The target is Chitin-binding type-3 domain-containing protein.

Target sequence: MDMIKLAAEMRTALQYFVTTLDAETQLDKMLEIPSMFPAYEVGKAYKVKDVISYGVNSVGDPQLYQVLQDHTSAAEWTPDTATSLYKAIGVTEGGYPVWVQPLGASDAYNTGDIVSHNGTLYISTMDGNVWSPETYPAGWEVYAE

Starting minibinder: SRRRRRRRFRRRLLRIIRLYLEWMRENGLDVDEAEEKFDAALDMVDNEDDVDEEDVEKLMDLL

Predicted complex (target, then binder):
Amino acid sequence: MDMIKLAAEMRTALQYFVTTLDAETQLDKMLEIPSMFPAYEVGKAYKVKDVISYGVNSVGDPQLYQVLQDHTSAAEWTPDTATSLYKAIGVTEGGYPVWVQPLGASDAYNTGDIVSHNGTLYISTMDGNVWSPETYPAGWEVYAE
Amino acid sequence: SRRRRRRRFRRRLLRIIRLYLEWMRENGLDVDEAEEKFDAALDMVDNEDDVDEEDVEKLMDLL
Repeated sequence: MDMIKLAAEMRTALQYFVTTLDAETQLDKMLEIPSMFPAYEVGKAYKVKDVISYGVNSVGDPQLYQVLQDHTSAAEWTPDTATSLYKAIGVTEGGYPVWVQPLGASDAYNTGDIVSHNGTLYISTMDGNVWSPETYPAGWEVYAE
Repeated sequence: SRRRRRRRFRRRLLRIIRLYLEWMRENGLDVDEAEEKFDAALDMVDNEDDVDEEDVEKLMDLL
């Protein structure tokens, strides 16, 4: 089997799949595969509700943004600063990422990582934290902004 | 290390595969052939023998 060809086919299918997701109702699915969303490009025509990645959030995942207006991107109007054109998704208003279930040690949270889960901020008390605040409360503390 | 990078990639590949197969089923597509290909891909990532590290690196870059 040609593994490179298979990976390319999967990426193509997943990149199409992510265009079918609705950030209002399926954000949790989008946050499971942030690497499949296209990276921000200068000079590209974007349409409202397009989702792109730009930069990395505080826990090391690609930061996703939803386009708010039809426009052609420009270098001076980046997703993190042009808030009339882009809205960060998967983060609280204060910039804390939403908790996403880690698959294992490689994408686990570490001591000091702050996440939002069910509307409450938590800070991880341990490295290799693959647990939710409900499943393993000792691994998290409620965090006050 | 190379082994930790492979384990990290294997876990990401599993998540991607699960979501892709779920999407195929929701759209009424036949997943049998895709499942066979994905099982083979996972076996190659797990196999320490005869796997070209350069090919694994290319897979990790694509996904």

All structures and binding outcomes here are computational estimates, and none has been measured.

Q: What happens with p.Leu62His, in the binder's third helix?

A: The swap is predicted to weaken binding. Leu62 rests against target Ala7, and its backbone hydrogen-bonds to target Arg11. With histidine, the binder cannot be placed reliably. A polar ring probably suits the small, nonpolar alanine less well than leucine does. The starting design remains the running best.

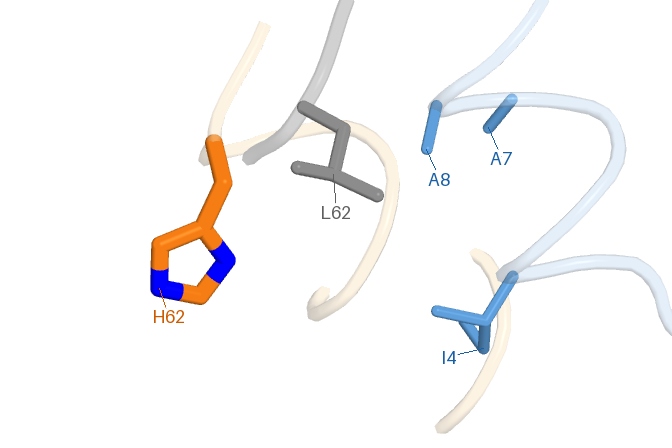
The p.Leu62His variant is laid onto the earlier design's pose near target Ile4, Ala7 and Ala8, with the old side chain gray, the new one orange and target residues blue. These views use one predicted model apiece and draw its polar contacts as dashes; the description keeps to bonds found in a majority of the models.

Q: How does p.Arg15Met/p.Leu59Tyr fare, in the first and third helices?

A: The modelled interface deteriorates, and neither swap is kept. Binder Arg15 lies against target Glu32 and Leu103 and hydrogen-bonds to the backbone of Gln101, while binder Leu59 covers target Met3 and Ala7. Methionine cannot donate that bond, and tyrosine adds bulk, but the variant's pose is too uncertain to show which matters.

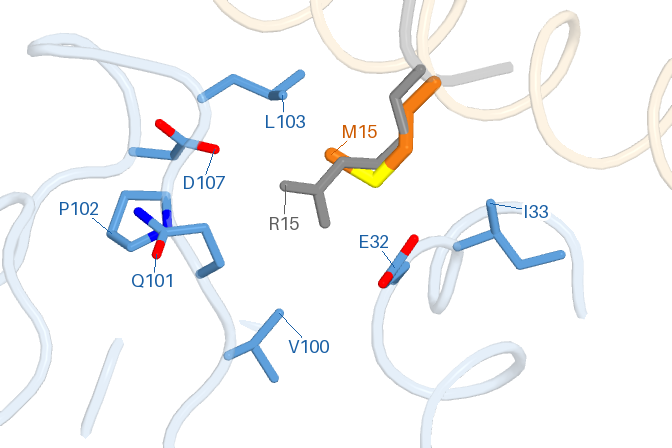
The p.Arg15Met swap is shown with target Glu32, Gln101 and Leu103.

Q: What about p.Arg12Tyr/p.Lys37Glu, in the first and second helices?

A: This pair is computed to be unfavorable and is dropped. Binder Arg12 only grazes target Leu103, and binder Lys37 leans on target Leu6. The variant loses positive charge at both sites and has no dependable pose. Such modest contacts do not clearly explain the result.

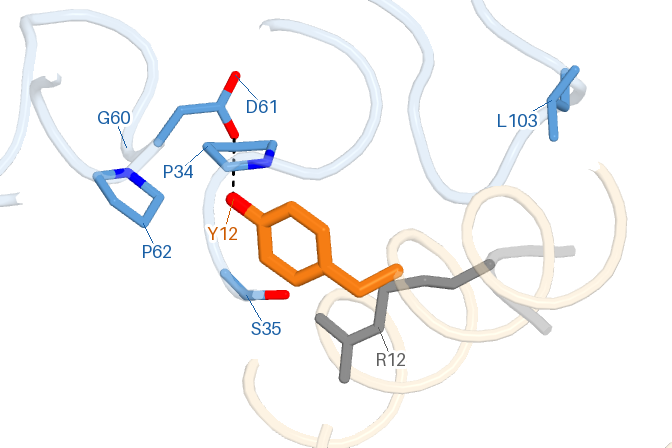
The p.Arg12Tyr swap is shown near target Ser35, Asp61 and Leu103.

Q: Where does p.Arg18Met/p.Glu22Gly, both in the first helix, take the design?

A: It is predicted to diminish binding, so the starting design stands. Binder Arg18 and Glu22 form salt bridges with target Glu32 and Lys29, respectively. Neither replacement can pair charges, and glycine also tends to loosen a helix. Any of these changes could explain why no convincing complex emerges.

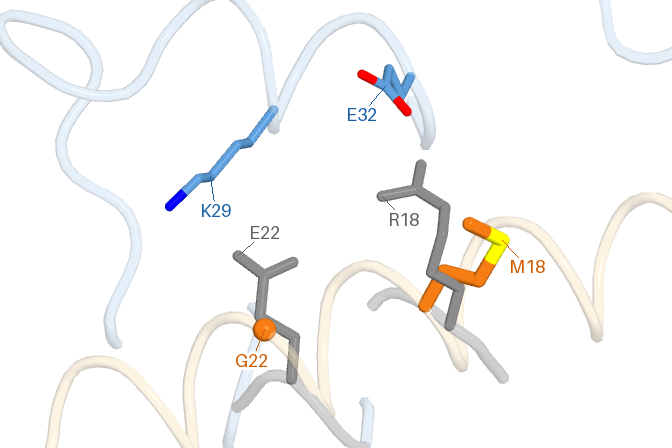
The p.Arg18Met/p.Glu22Gly swaps are shown with target Lys29 and Glu32.

Q: What does p.Leu59Glu do in the third helix?

A: Predicted binding weakens, and the swap is discarded. The pose becomes uncertain when glutamate replaces the leucine facing target Met3 and Ala7. A charged group is costly to shield from water, and these nonpolar neighbors probably offer it nothing in return.

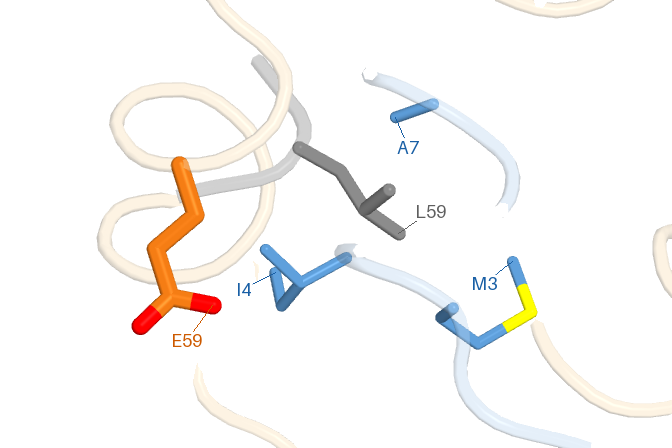
The p.Leu59Glu variant is laid onto the earlier design's pose beside target Met3, Ile4 and Ala7.

Q: And p.Ala41Leu, in the second helix?

A: The modelled interface improves, and this variant becomes the running best. Alanine scarcely reaches target Leu6, whereas leucine nestles among target Met3, Leu6, Ala7 and Met10. Binder Leu59 gives up its contact with Met3, and binder Leu63 its contact with Met10. The likely benefit is that a longer nonpolar side chain fills space along this greasy face of the target helix.

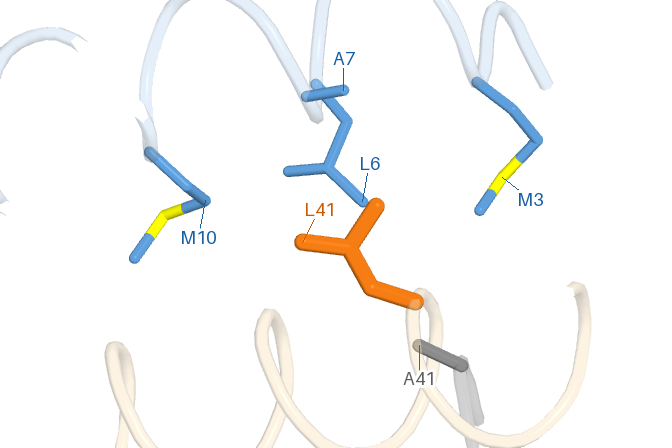
The p.Ala41Leu swap is shown with target Met3, Leu6, Ala7 and Met10.

Q: What comes of p.Arg8Lys, in the first helix?

A: Predicted binding is essentially unchanged. In the running best, Arg8 just brushes target Ser106, and lysine settles more fully against it. Both side chains are long and positive, which may be why the exchange matters so little. Arg8 stays.

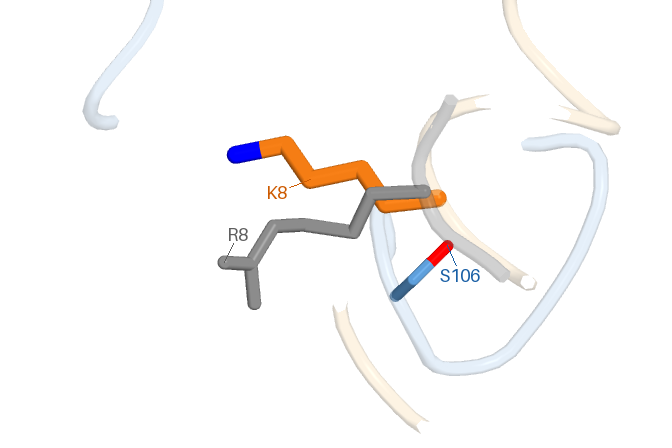
The p.Arg8Lys swap is shown beside target Ser106.

Q: How does the design respond to p.Ile16Leu, further along that helix?

A: The swap is computed to be unfavorable and is left behind. Binder Ile16 fits among target Leu14, Phe17, Ile33 and Met36, but the leucine variant finds no reliable placement. The two side chains are equally large and similarly hydrophobic, yet they branch at different carbons. This suggests that the site is sensitive to shape.

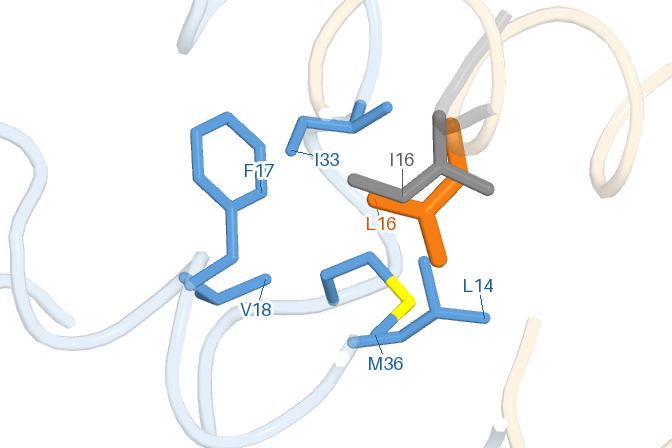
The p.Ile16Leu swap is shown among target Leu14, Phe17, Ile33 and Met36.

Q: What follows from p.Arg4Glu/p.Leu19His, both in the first helix?

A: The pair is predicted to boost binding greatly and becomes the running best. Binder Leu19 touches target Phe17, Lys29 and Ile33. Histidine instead meets target Leu14, Lys29, Glu32 and Ile33, and it hydrogen-bonds to Glu32. Elsewhere, binder Trp23 gains contact with target Ala13, and binder Lys37 leaves target Leu6.

A ring that can both pack and hydrogen-bond plausibly suits this border between nonpolar and charged surface. Binder position 4 makes no lasting target contact with either residue, though glutamate could ease repulsion in that arginine-rich stretch. The credit cannot be divided between the swaps.

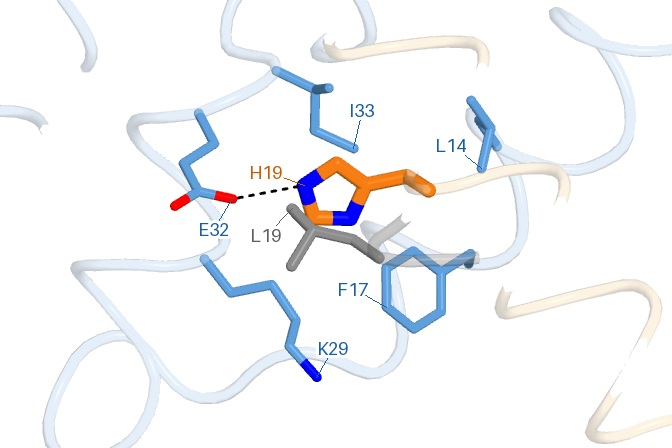
The p.Leu19His swap is shown with target Leu14, Phe17, Lys29, Glu32 and Ile33.

Q: What is the effect of p.Arg11Asn, in the binder's first helix?

A: The modelled interface deteriorates sharply, and the arginine is retained. In the running best, binder Arg11 forms salt bridges with target Asp61 and Asp107 and lies along Leu103 and Ser106. Short, neutral asparagine probably lacks both the reach and the charge for this acidic site, and the binder no longer docks convincingly.

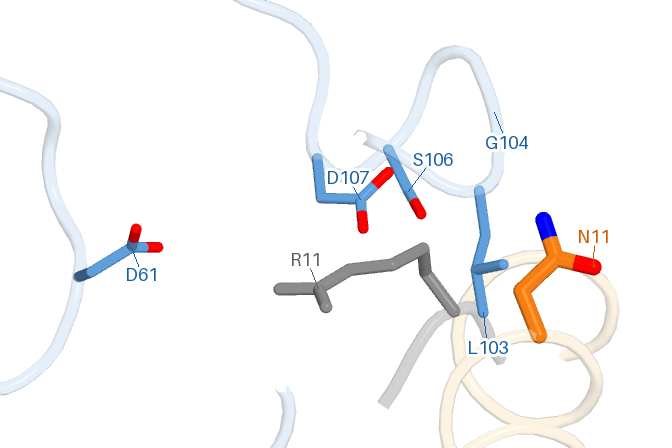
The p.Arg11Asn swap is shown with target Asp61, Leu103, Ser106 and Asp107.

Q: How about p.His19Trp/p.Tyr20Ala, neighbors in the first helix?

A: Together they are predicted to weaken binding severely, and both are dropped. Binder His19 hydrogen-bonds to target Glu32, while binder Tyr20 covers target Met10 and Ala13. Tryptophan may be too bulky for the histidine's place, and alanine removes a broad packing surface. With no trustworthy pose, either remains a possible cause.

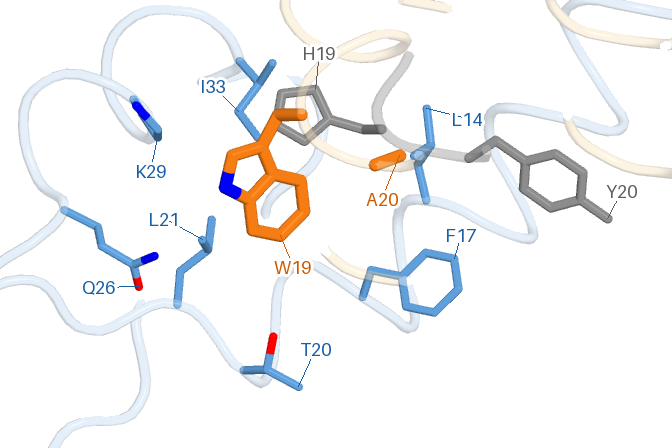
The p.His19Trp/p.Tyr20Ala swaps are shown near target Leu14, Phe17, Lys29 and Ile33.

Q: What does p.Met44Tyr/p.Leu59Trp bring, in the second and third helices?

A: It is computed to be highly unfavorable, leaving the running best in place. Binder Met44 contacts target Met3, and binder Leu59 contacts target Ile4. Large, rigid rings may crowd this end of the target helix, although the variant's placement is too doubtful to confirm a clash from either.

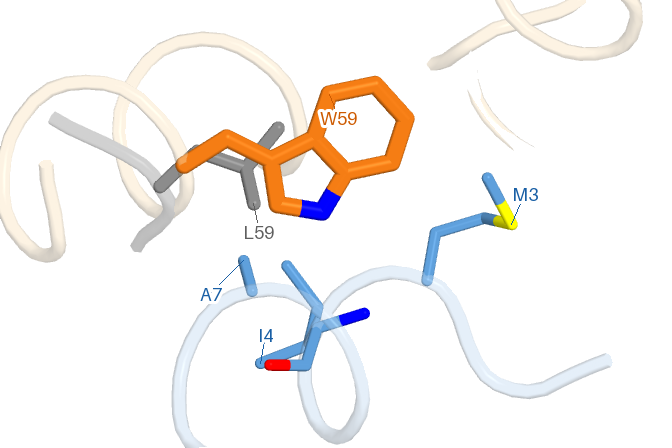
The p.Leu59Trp swap is shown with target Met3, Ile4 and Ala7.

Q: How does p.His19Asp/p.Leu62Ile turn out, in the first and third helices?

A: Predicted binding diminishes greatly, and the pair is set aside. Aspartate would put a negative charge near target Glu32, the histidine's hydrogen-bond partner, and offer less surface to target Leu14 and Ile33. Binder Leu62 by now only skims the target around Ala7. Repulsion at position 19 is a reasonable suspect, but the pose is unresolved and isoleucine may contribute.

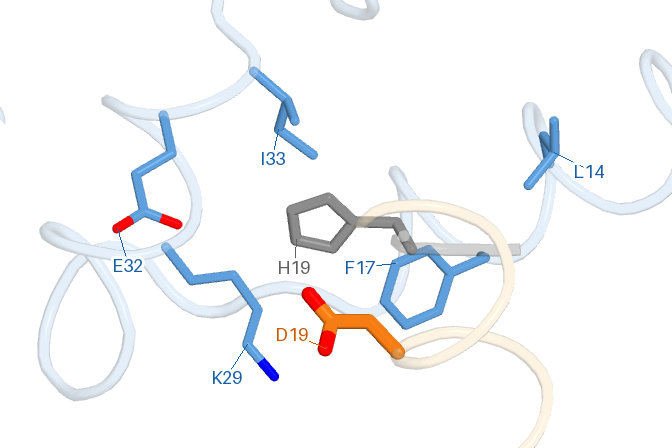
The p.His19Asp swap is shown with target Leu14, Lys29, Glu32 and Ile33.

Q: What happens with p.Arg11Glu/p.Leu41Met, in the first and second helices?

A: The modelled interface deteriorates badly, so neither swap carries forward. Binder Glu11 sets a negative charge close to target Asp107, where arginine had formed a salt bridge. Binder Met41 actually broadens its contact, reaching target Leu6, Ala7 and Met10, while Leu41 in the running best holds only Met3.

Binder Arg8, Arg18 and Lys37 also gain contacts, and binder His19 and Leu63 lose some. Since asparagine alone at position 11 is also very unfavorable in the predictions, losing the arginine is the likelier cause.

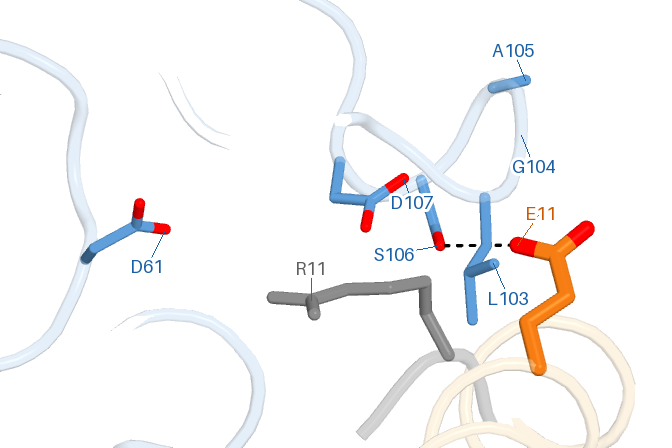
The p.Arg11Glu swap is shown with target Asp61, Leu103, Ser106 and Asp107.

Q: What about p.Ile17Lys, in the first helix?

A: This swap is predicted to strengthen binding and joins the running best. Isoleucine hardly meets target Met10, and lysine makes no persistent target contact. Nearby, binder Ile16 gains target Ile33, binder Arg18 bridges to target Glu32, and binder His19 trades target Leu14 and Ile33 for Phe17. Binder Tyr20 loses target Met10. The benefit seems indirect, perhaps from a reseating of the helix, and the contacts do not settle it.

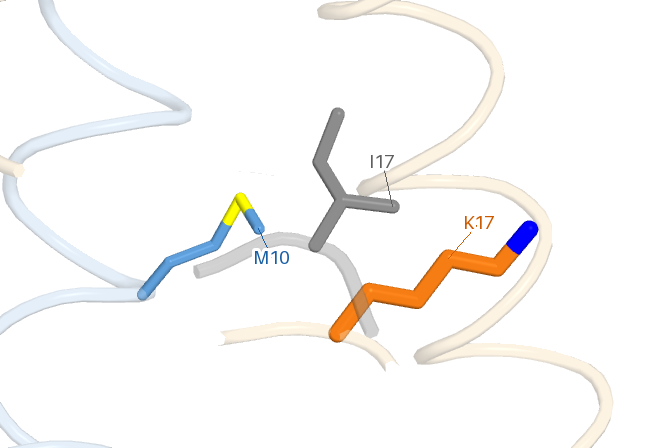
The p.Ile17Lys swap is shown near target Met10.

Q: And p.Glu22Asp, in the same helix?

A: The modelled interface holds about level, so Glu22 stays. The glutamate now makes only glancing contact with target Lys29, and the shorter aspartate keeps no regular contact. Binder Arg15 meanwhile gains a hydrogen bond to the backbone of target Glu32. Position 22 apparently has little contact left to lose.

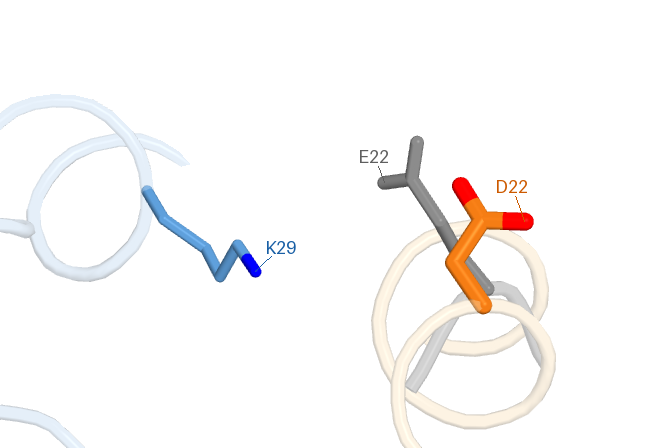
The p.Glu22Asp swap is shown beside target Lys29.

The best design overall carries p.Arg4Glu/p.Ile17Lys/p.Leu19His/p.Ala41Leu. Its interface is modelled with confidence, and it is predicted to bind far better than the starting design.

Final minibinder: SRRERRRRFRRRLLRIKRHYLEWMRENGLDVDEAEEKFDALLDMVDNEDDVDEEDVEKLMDLL

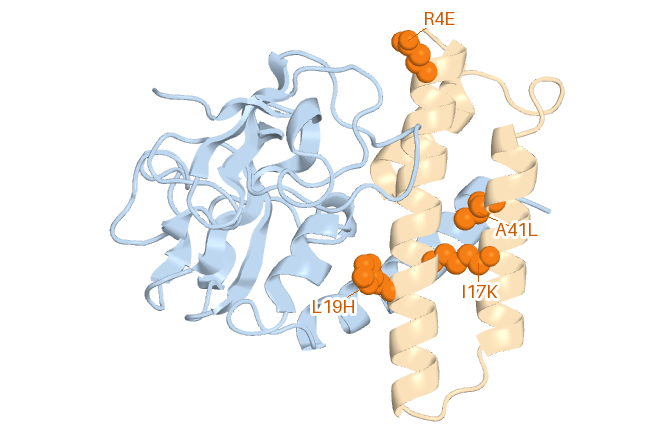
The whole final complex is shown with the target pale blue, the binder pale orange and the side chains that differ from the start as orange spheres.

The predictions favor a binder that covers the target's nonpolar helical surface with well-fitted side chains. Leucine at binder position 41 suits target Met3, Leu6 and Met10, supported by binder Phe38, Met44, Leu59, Leu62 and Leu63 along the same target helix. Isoleucine at binder position 16 suits target Leu14, Ile33 and Met36, while the rings of binder Tyr20 and Trp23 flank target Phe17.

Around that surface, the predictions favor matched polar groups. Binder His19 hydrogen-bonds to target Glu32, and binder Arg18 pairs with its charge. Arginine is also preferred at binder position 11, although its salt bridges to target Asp61 and Asp107 are not among the final model's steady contacts. Lysine is favored over isoleucine at binder position 17, and positions 8 and 22 tolerate conservative swaps.

The predictions argue against glutamate at binder position 59, histidine at 62, leucine at 16 and loss of the arginine at 11. More tentatively, because these swaps come only in pairs, they discourage acidic residues facing target Glu32 or Asp107 and bulky rings at binder positions 19, 44 and 59.